The starting design was an antibody Fv directed at a muconolactone Delta-isomerase family protein from Corynebacterium.

Target sequence: MSTWLIRITIEFPAGIDPEVRADRLARVREQVQSWPCAAVWQVAGGLDLVAVVTADDPQLLLGGLPAGSWLDVSVEAMVGL

Starting design: VH: EVQLQQSGPELVKPGASVKISCKASGYTFTSYRLNWVKQSPEKSLEWIGEMVPVNGLTTYNQNFKAKATLTVDQSSSTAYMQLKSLTSEDSAVYYCARPNGSLFTPRNYGFDVWGTGTTVTVSS VL: DIQMTQSPASLSASVGATVTITCRTSENVYGQLAWYQQRQGKSPQLLVYAADNLEDGVPSRFSGSGSGTQYSLKINSLQSEDVARYYCQHTFDDPYTFGGGTQLEIK

Predicted structure:
Amino acid sequence: MSTWLIRITIEFPAGIDPEVRADRLARVREQVQSWPCAAVWQVAGGLDLVAVVTADDPQLLLGGLPAGSWLDVSVEAMVGL
Amino acid sequence: EVQLQQSGPELVKPGASVKISCKASGYTFTSYRLNWVKQSPEKSLEWIGEMVPVNGLTTYNQNFKAKATLTVDQSSSTAYMQLKSLTSEDSAVYYCARPNGSLFTPRNYGFDVWGTGTTVTVSS
Amino acid sequence: DIQMTQSPASLSASVGATVTITCRTSENVYGQLAWYQQRQGKSPQLLVYAADNLEDGVPSRFSGSGSGTQYSLKINSLQSEDVARYYCQHTFDDPYTFGGGTQLEIK
Repeated sequence: MSTWLIRITIEFPAGIDPEVRADRLARVREQVQSWPCAAVWQVAGGLDLVAVVTADDPQLLLGGLPAGSWLDVSVEAMVGL
Repeated sequence: EVQLQQSGPELVKPGASVKISCKASGYTFTSYRLNWVKQSPEKSLEWIGEMVPVNGLTTYNQNFKAKATLTVDQSSSTAYMQLKSLTSEDSAVYYCARPNGSLFTPRNYGFDVWGTGTTVTVSS
Repeated sequence: DIQMTQSPASLSASVGATVTITCRTSENVYGQLAWYQQRQGKSPQLLVYAADNLEDGVPSRFSGSGSGTQYSLKINSLQSEDVARYYCQHTFDDPYTFGGGTQLEIK
């Protein structure tokens, strides 16, 4: 198993309905909370999430995220020091 | 060349089931979602649902949840849609389609690759 | 579900004309709107994504515009090969609903 840094970038359009915004955020947070990681961090001052996960294939985790125009993901392999 | 090759036309009787295949080539099959679309004269284009090949997760349009079952065989890069309890209203052309964004860029900018289409005709 | 109302349902125009097809959405789709061309007997092909971005390989006489709940596809200098059915689709959230289509013919 490898260790991955996963960053989720969330950028809603200006003027989005607050209920829609809240629902979409909840969907993302629910999915990420199911991931095999010690913690998920929210980047202060924004909506972005960061997680360090141990998995053979991080795509298995990404496949649970909603497919929305307001969501992007980056994945980087991590090595121990 | 990214391609989605679908199985040939189906002529089936009411009440039967049919299974349509969609074979992907020219891209990493497990890195993209795959969608299914129905084209009929009465309702034009309808989104049926999406499949996530890497983990088998599906999302259905509620109108198709009792009609369609989406599955995948990763080893052959092939997706399937089974339609059950067929009626004349199920006669249509069915497409698989790939969204522009991969799992690493999950934005849906529309379907940039479409399958060849499979005509299903439910006979009386 | 977001309803998509496409107009006109059909139109006929001369070669060289400029035509406009409109798509209204029942809710704001925040510019997440795609346009497709489907020639008779063929699969749909993506023309425009995110309201105003032209897909690679699509002739520059096609353009998209709009925001909120109102979007348009414009075809300048209409050519005979543009005879097709045109569809809009929102891509904001599932279900990703389509417009009813517009059949374009040459006079």

All structures and outcomes here were computed from models of the interface, and none was measured. Numbering runs sequentially along each chain, without an antibody scheme, and binder residues are marked VH or VL.

In the starting model, VH covered the target helix around Q59 to G64 and the residues following it. VH S31 and N55 hydrogen-bonded to the helix, VH V52, V54, L103 and F104 lay against it, and VH R33 bonded to the backbone of target L65. VH P106 rested on target L71 to V73, and VH R107 formed a salt bridge with target D72. On the other side, VL Y30 touched target P13 and I16, VL F92 met target V20, and VL D93 paired with target R24. VL Q32 and Y96 reached the target loop at S69 and A67, respectively.

## Round 1: VH F104D

Predicted affinity decreased with VH F104D. The CDR-H3 phenylalanine had packed against target Q59, L62 and V75, whereas aspartate only grazed the area, and VH S31 lost its hydrogen bond to target Q59. A short, charged side chain was probably a poor match for this largely nonpolar patch. The starting design remained the incumbent.

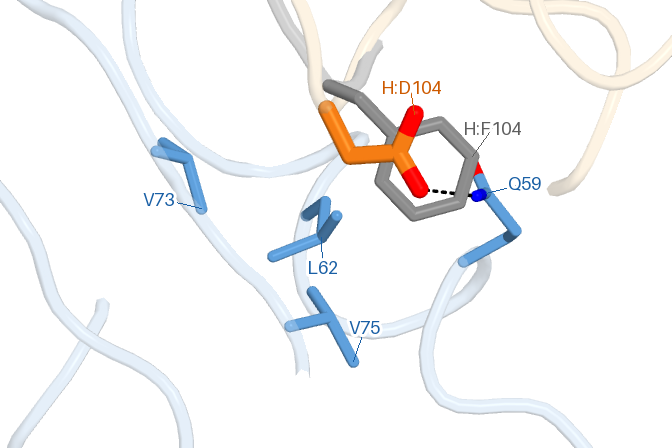
VH F104D beside target Q59, L62, V73 and V75, with the old side chain in gray, the new one in orange and target residues in blue. Throughout, dashed lines are the polar contacts of just the one model drawn; the discussion ignores those that don't recur across predictions.

## Round 2: VL Y30T

VL Y30T came out ahead in the prediction and became the incumbent. In CDR-L1, threonine kept the tyrosine's contact with target P13 but gave up target I16. Elsewhere, VL F92 gained a backbone-to-backbone hydrogen bond with target S69, while VH L103 and F104 picked up target Q59 and P58, respectively. The smaller residue may have let the whole Fv settle more favorably.

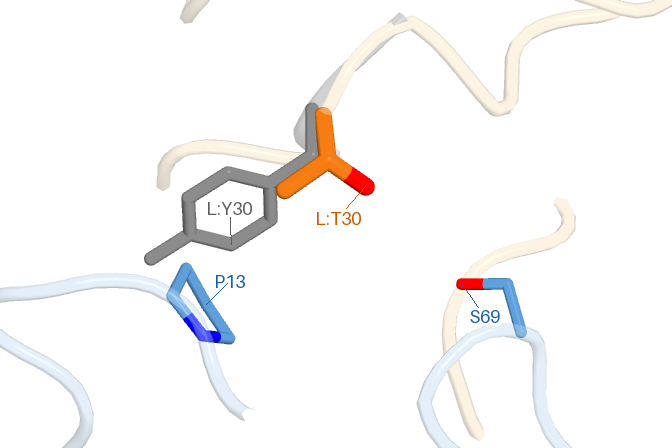
VL Y30T near target P13 and S69, with the old binder laid onto the new pose.

## Round 3: VH L103Y

VH L103Y was predicted to weaken binding greatly and was dropped. Leucine in CDR-H3 had rested on target Q59 and G63, but tyrosine kept only Q59. VH P106 also lost target D72, and a new salt bridge from VL E94's precursor, D94, to target R24 did not compensate. The large ring probably could not lie as close to the helix.

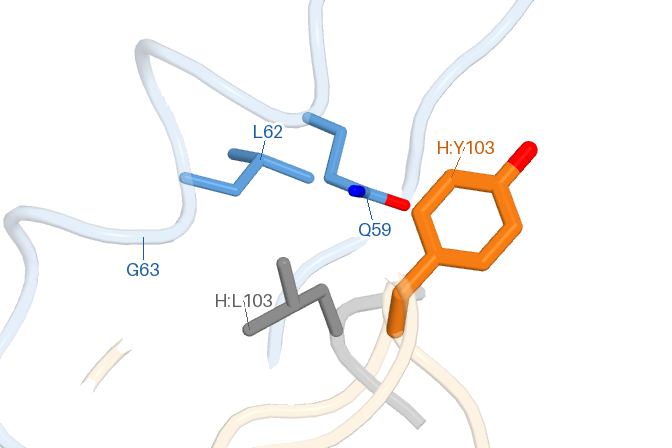
VH L103Y with target Q59, L62 and G63.

## Round 4: VH P106Y

With VH P106Y, the design fell far behind the incumbent in the prediction. The CDR-H3 proline had touched target D72 and V73. Tyrosine packed against target L62, L65 and V73 and hydrogen-bonded to the L62 backbone, while VH L103 lost target G63. These contacts did not readily explain so large a loss. Proline restricts the backbone and may have been holding the loop in shape.

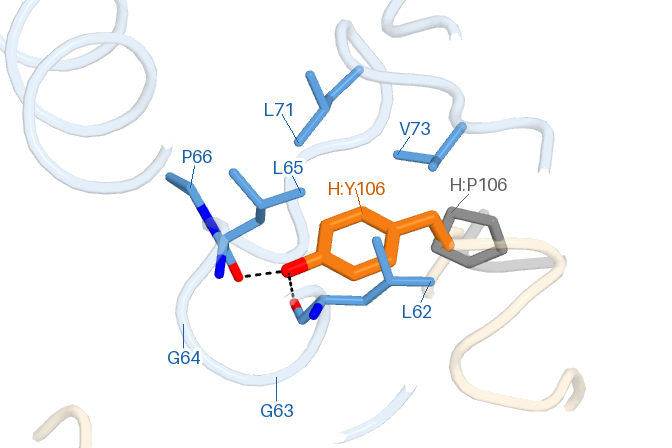
VH P106Y among target L62 to P66, L71 and V73.

## Round 5: VL Y96N

VL Y96N sharply decreased predicted affinity and was not kept. In the incumbent, this CDR-L3 tyrosine only brushed target A67 and G68. The asparagine variant could not be placed reliably, so its contacts offered no explanation. This position commonly lies near the junction of VH and VL, where the ring may have supported the binding surface.

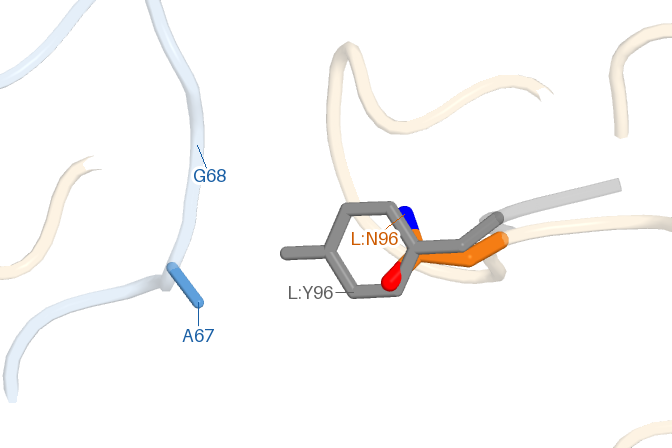
VL Y96N near target A67 and G68.

## Round 6: VH V54T

VH V54T was predicted to destabilize the complex severely, and the incumbent stood. The CDR-H2 valine had sat against Q59 and L60 on the target helix, and with threonine the model found no dependable binding position. The mutation exchanges a methyl for a hydroxyl at nearly the same size, which suggested that this spot needed a nonpolar surface.

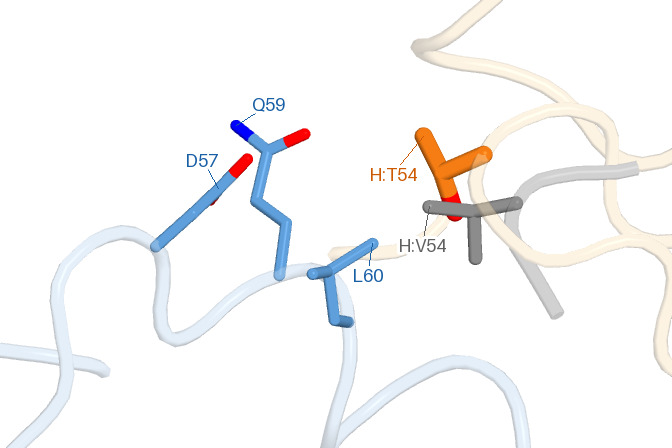
VH V54T with target D57, Q59 and L60.

## Round 7: VH L103I

VH L103I came out behind in the prediction and was set aside. Isoleucine kept target G63 but traded target Q59 for L62. Its neighbors suffered too, as VH F104 lost target P58 and VH P106 lost target D72. Branching closer to the backbone may have shifted CDR-H3. Together with the tyrosine result, this suggested that leucine's shape mattered as well as its hydrophobicity.

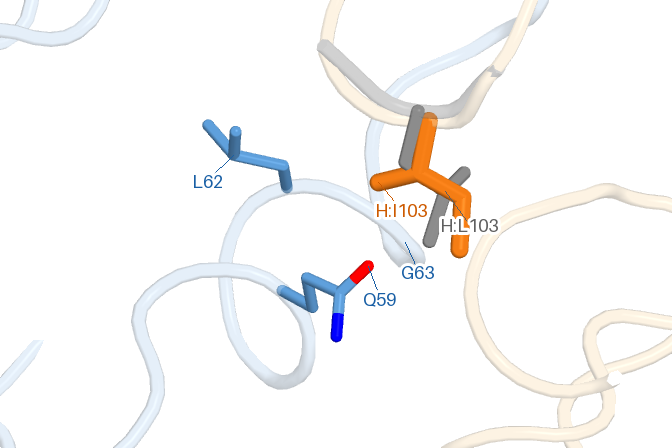
VH L103I beside target Q59, L62 and G63.

## Round 8: VL T91H

Predicted affinity increased with VL T91H, which joined VL Y30T in the incumbent. Threonine in CDR-L3 had made only glancing contact with target S69, whereas the histidine's backbone hydrogen-bonded to that of S69. VL Y96 also came to rest on target G68 and bonded to its backbone. Because the histidine's own bond used main-chain atoms, its side chain probably helped indirectly, by positioning CDR-L3.

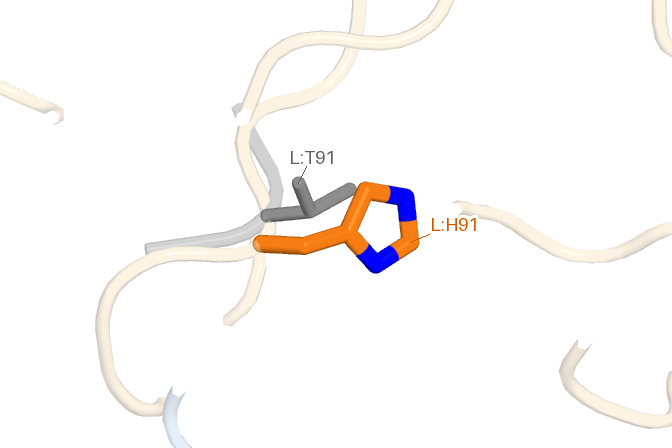
VL T91H, with no target residue close enough to be drawn.

## Round 9: VL F92Y

VL F92Y was predicted to weaken binding substantially and was discarded. The CDR-L3 phenylalanine had packed against target P13 and W70. Tyrosine kept W70 and the backbone bond to target S69, but left P13 and hydrogen-bonded to target R24. Meanwhile, the contacts that VL H91 and Y96 had just gained disappeared. Accommodating the hydroxyl may have pulled CDR-L3 out of line with the target loop.

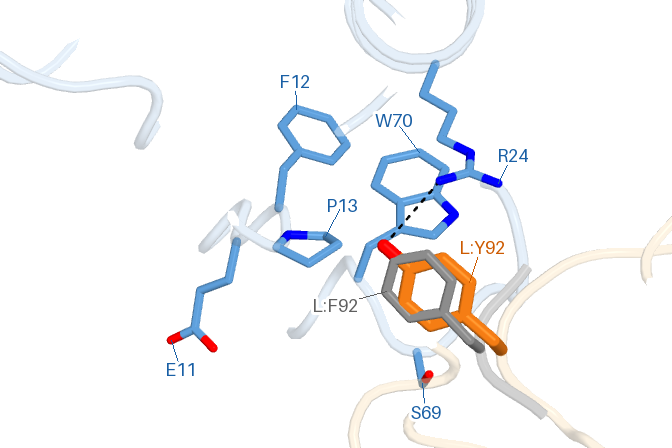
VL F92Y among target E11 to P13, R24, S69 and W70.

## Round 10: VH F104S

VH F104S brought a large decrease in predicted affinity, leaving the incumbent unchanged. The ring had covered target P58, Q59, L62 and V75, while serine merely skimmed target L62 and V73 to V75. VH V54 lost target Q59, and VH R107 lost its salt bridge to target D72. Since a neutral small residue also fared poorly, lost packing was the likeliest cause shared with the aspartate variant.

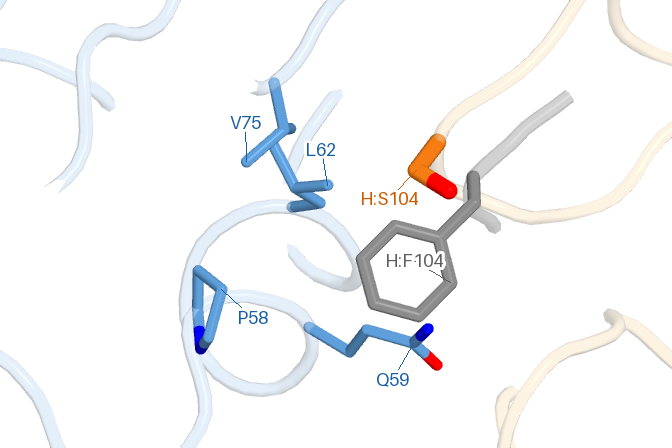
VH F104S with target P58, Q59, L62 and V75.

## Round 11: VH R33S

The prediction put VH R33S far behind, and it was not carried forward. The CDR-H1 arginine had hydrogen-bonded to the backbone of target L65 and leaned on target A67. The variant's placement was too uncertain to assign contacts. Serine was presumably too short to replace a long side chain donating a hydrogen bond to that loop.

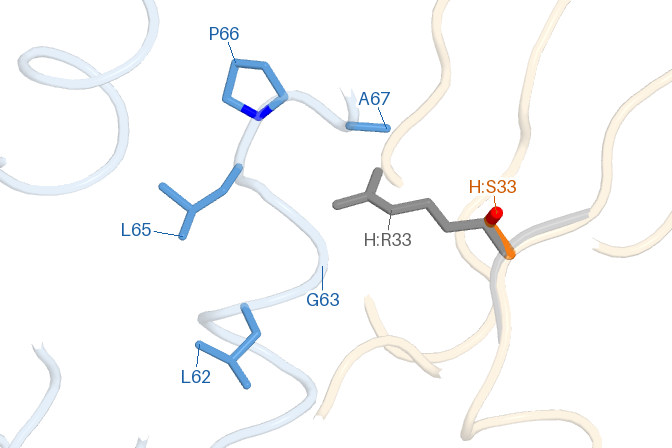
VH R33S near target L62, G63 and L65 to A67, with the variant laid onto the earlier design's pose.

## Round 12: VH F104S + VH R107S + VL D94E

The combination VH F104S + VH R107S + VL D94E was predicted to destabilize the complex greatly and was dropped. VH S104 again lost the ring's packing, and VH S107 touched target S69 in place of the salt bridge to target D72. In CDR-L3, VL E94 kept the aspartate's salt bridge to target R27 and also reached target R24. Packing was lost at VH P106, VL D93 and VL Y96. VH F104S had been very costly alone and could account for the outcome, but the other mutations' effects could not be separated.

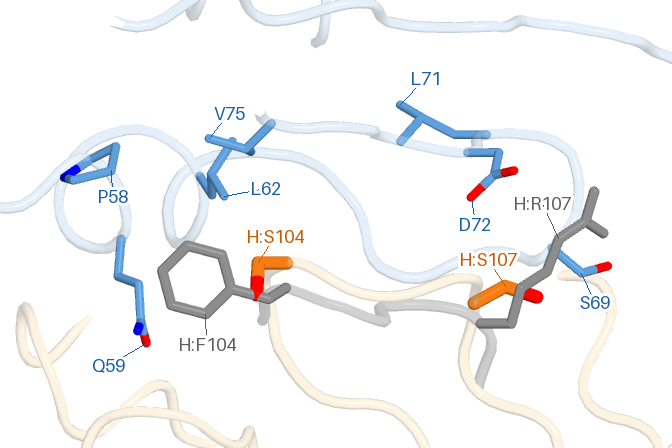
VH F104S + VH R107S with target P58, Q59, L62, S69, L71, D72 and V75.

## Round 13: VH P106F + VL T30Y + VL Q32R

Predicted affinity decreased steeply with VH P106F + VL T30Y + VL Q32R, so the incumbent held. VH F106 reached beyond target V73 to L62, L65 and L71. VL Y30 kept target P13 and bonded to the backbone of target A14, and VL R32 stayed on target S69. However, VL H91 lost its backbone bond to target S69, and VL N28 and D93 lost packing on target P13 and R24, respectively. No mutation was isolated, though earlier rounds cast suspicion on an aromatic residue at VH 106 and on restoring VL Y30.

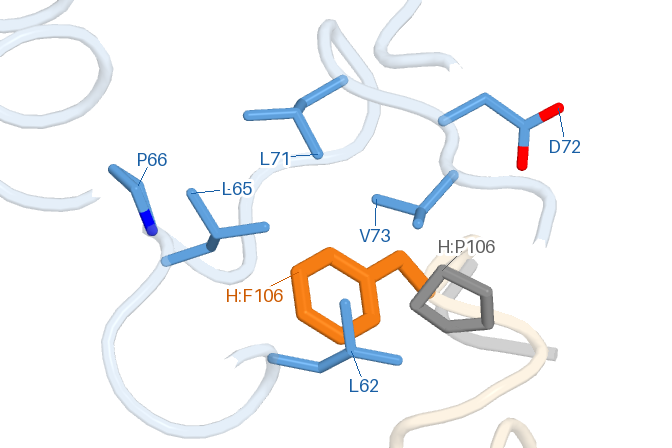
VH P106F among target L62, L65, P66 and L71 to V73.

## Round 14: VH Y109R + VL Q32K + VL D94E

VH Y109R + VL Q32K + VL D94E was predicted to strengthen binding, and all three entered the incumbent. In CDR-H3, VH Y109 had made no consistent target contact, whereas arginine hydrogen-bonded to the backbones of target A67 and L71 and lay against target S69. VL K32 retained the contact with target S69, and VL E94 the salt bridge to target R27. The gain came even though VH R107 let go of target D72. Arginine suits exposed backbone carbonyls, so its new bonds were a plausible contributor, but only the set as a whole could be credited.

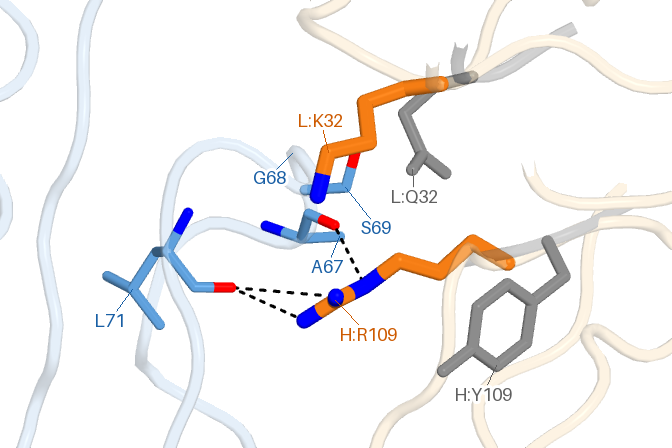
VH Y109R + VL Q32K beside target A67, G68, S69 and L71.

## Round 15: VL D93G

VL D93G came out far behind in the prediction and was rejected. The CDR-L3 aspartate had nestled against target R24 and W70, forming a salt bridge with the first and a hydrogen bond with the second. Glycine scarcely reached target A67 and G68. VH L103 also lost target Q59 and L62, and VH R109 its bond to target A67. Removing the carboxylate probably released an anchor, and glycine's flexibility may have added to the disturbance.

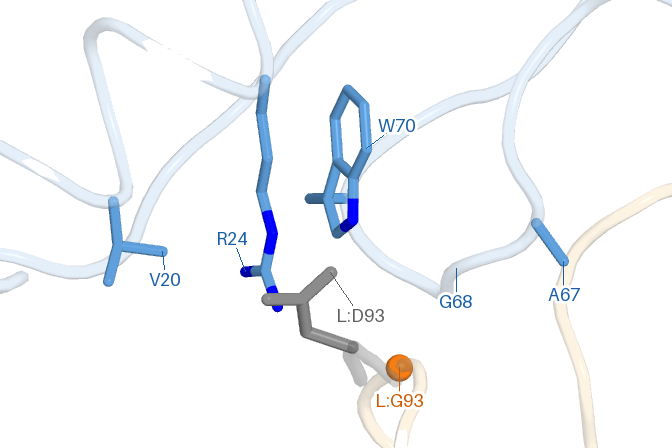
VL D93G with target V20, R24, A67, G68 and W70.

## The resulting design and what the predictions favor

The best design was the incumbent from round 14, carrying VH Y109R + VL Y30T + VL Q32K + VL T91H + VL D94E. It came out far ahead of the starting design in the prediction, with a confidently modelled interface.

Final design: VH: EVQLQQSGPELVKPGASVKISCKASGYTFTSYRLNWVKQSPEKSLEWIGEMVPVNGLTTYNQNFKAKATLTVDQSSSTAYMQLKSLTSEDSAVYYCARPNGSLFTPRNRGFDVWGTGTTVTVSS VL: DIQMTQSPASLSASVGATVTITCRTSENVTGKLAWYQQRQGKSPQLLVYAADNLEDGVPSRFSGSGSGTQYSLKINSLQSEDVARYYCQHHFDEPYTFGGGTQLEIK

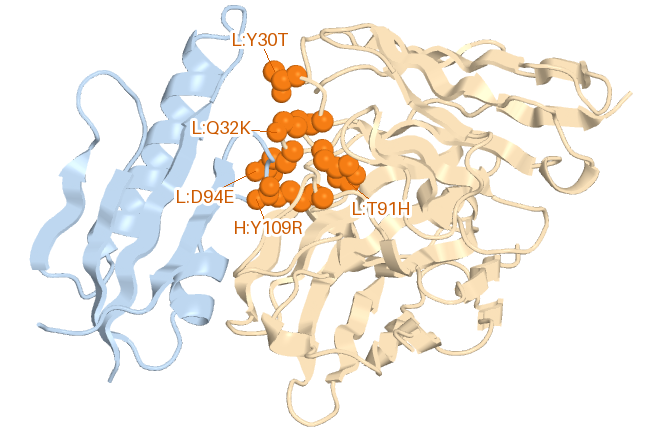
The whole final complex, with the target in pale blue, the binder in pale orange and side chains that differ from the start as orange spheres.

Against the target helix at P58 to G63 and the nearby strand, the predictions favor closely fitted nonpolar side chains: valine at VH 54, leucine at VH 103, phenylalanine at VH 104 and proline at VH 106. Along target L65 to L71, they favor hydrogen bonds to the backbone, supplied in the best design by VH R33 and R109, VL Y96, and the main chain of VL H91 and F92. They also favor acidic residues facing target R24 and R27, with the clearest evidence for VL D93, and threonine over tyrosine at VL 30.

The predictions disfavor shrinking VH R33, VH F104, VL D93 or VL Y96, adding a hydroxyl at VH 54 or VL 92, changing the branching at VH 103, and placing aromatic rings at VH 103 or 106. They favor new contacts mainly when the fit against the helix and the backbone pairing around target S69 are preserved.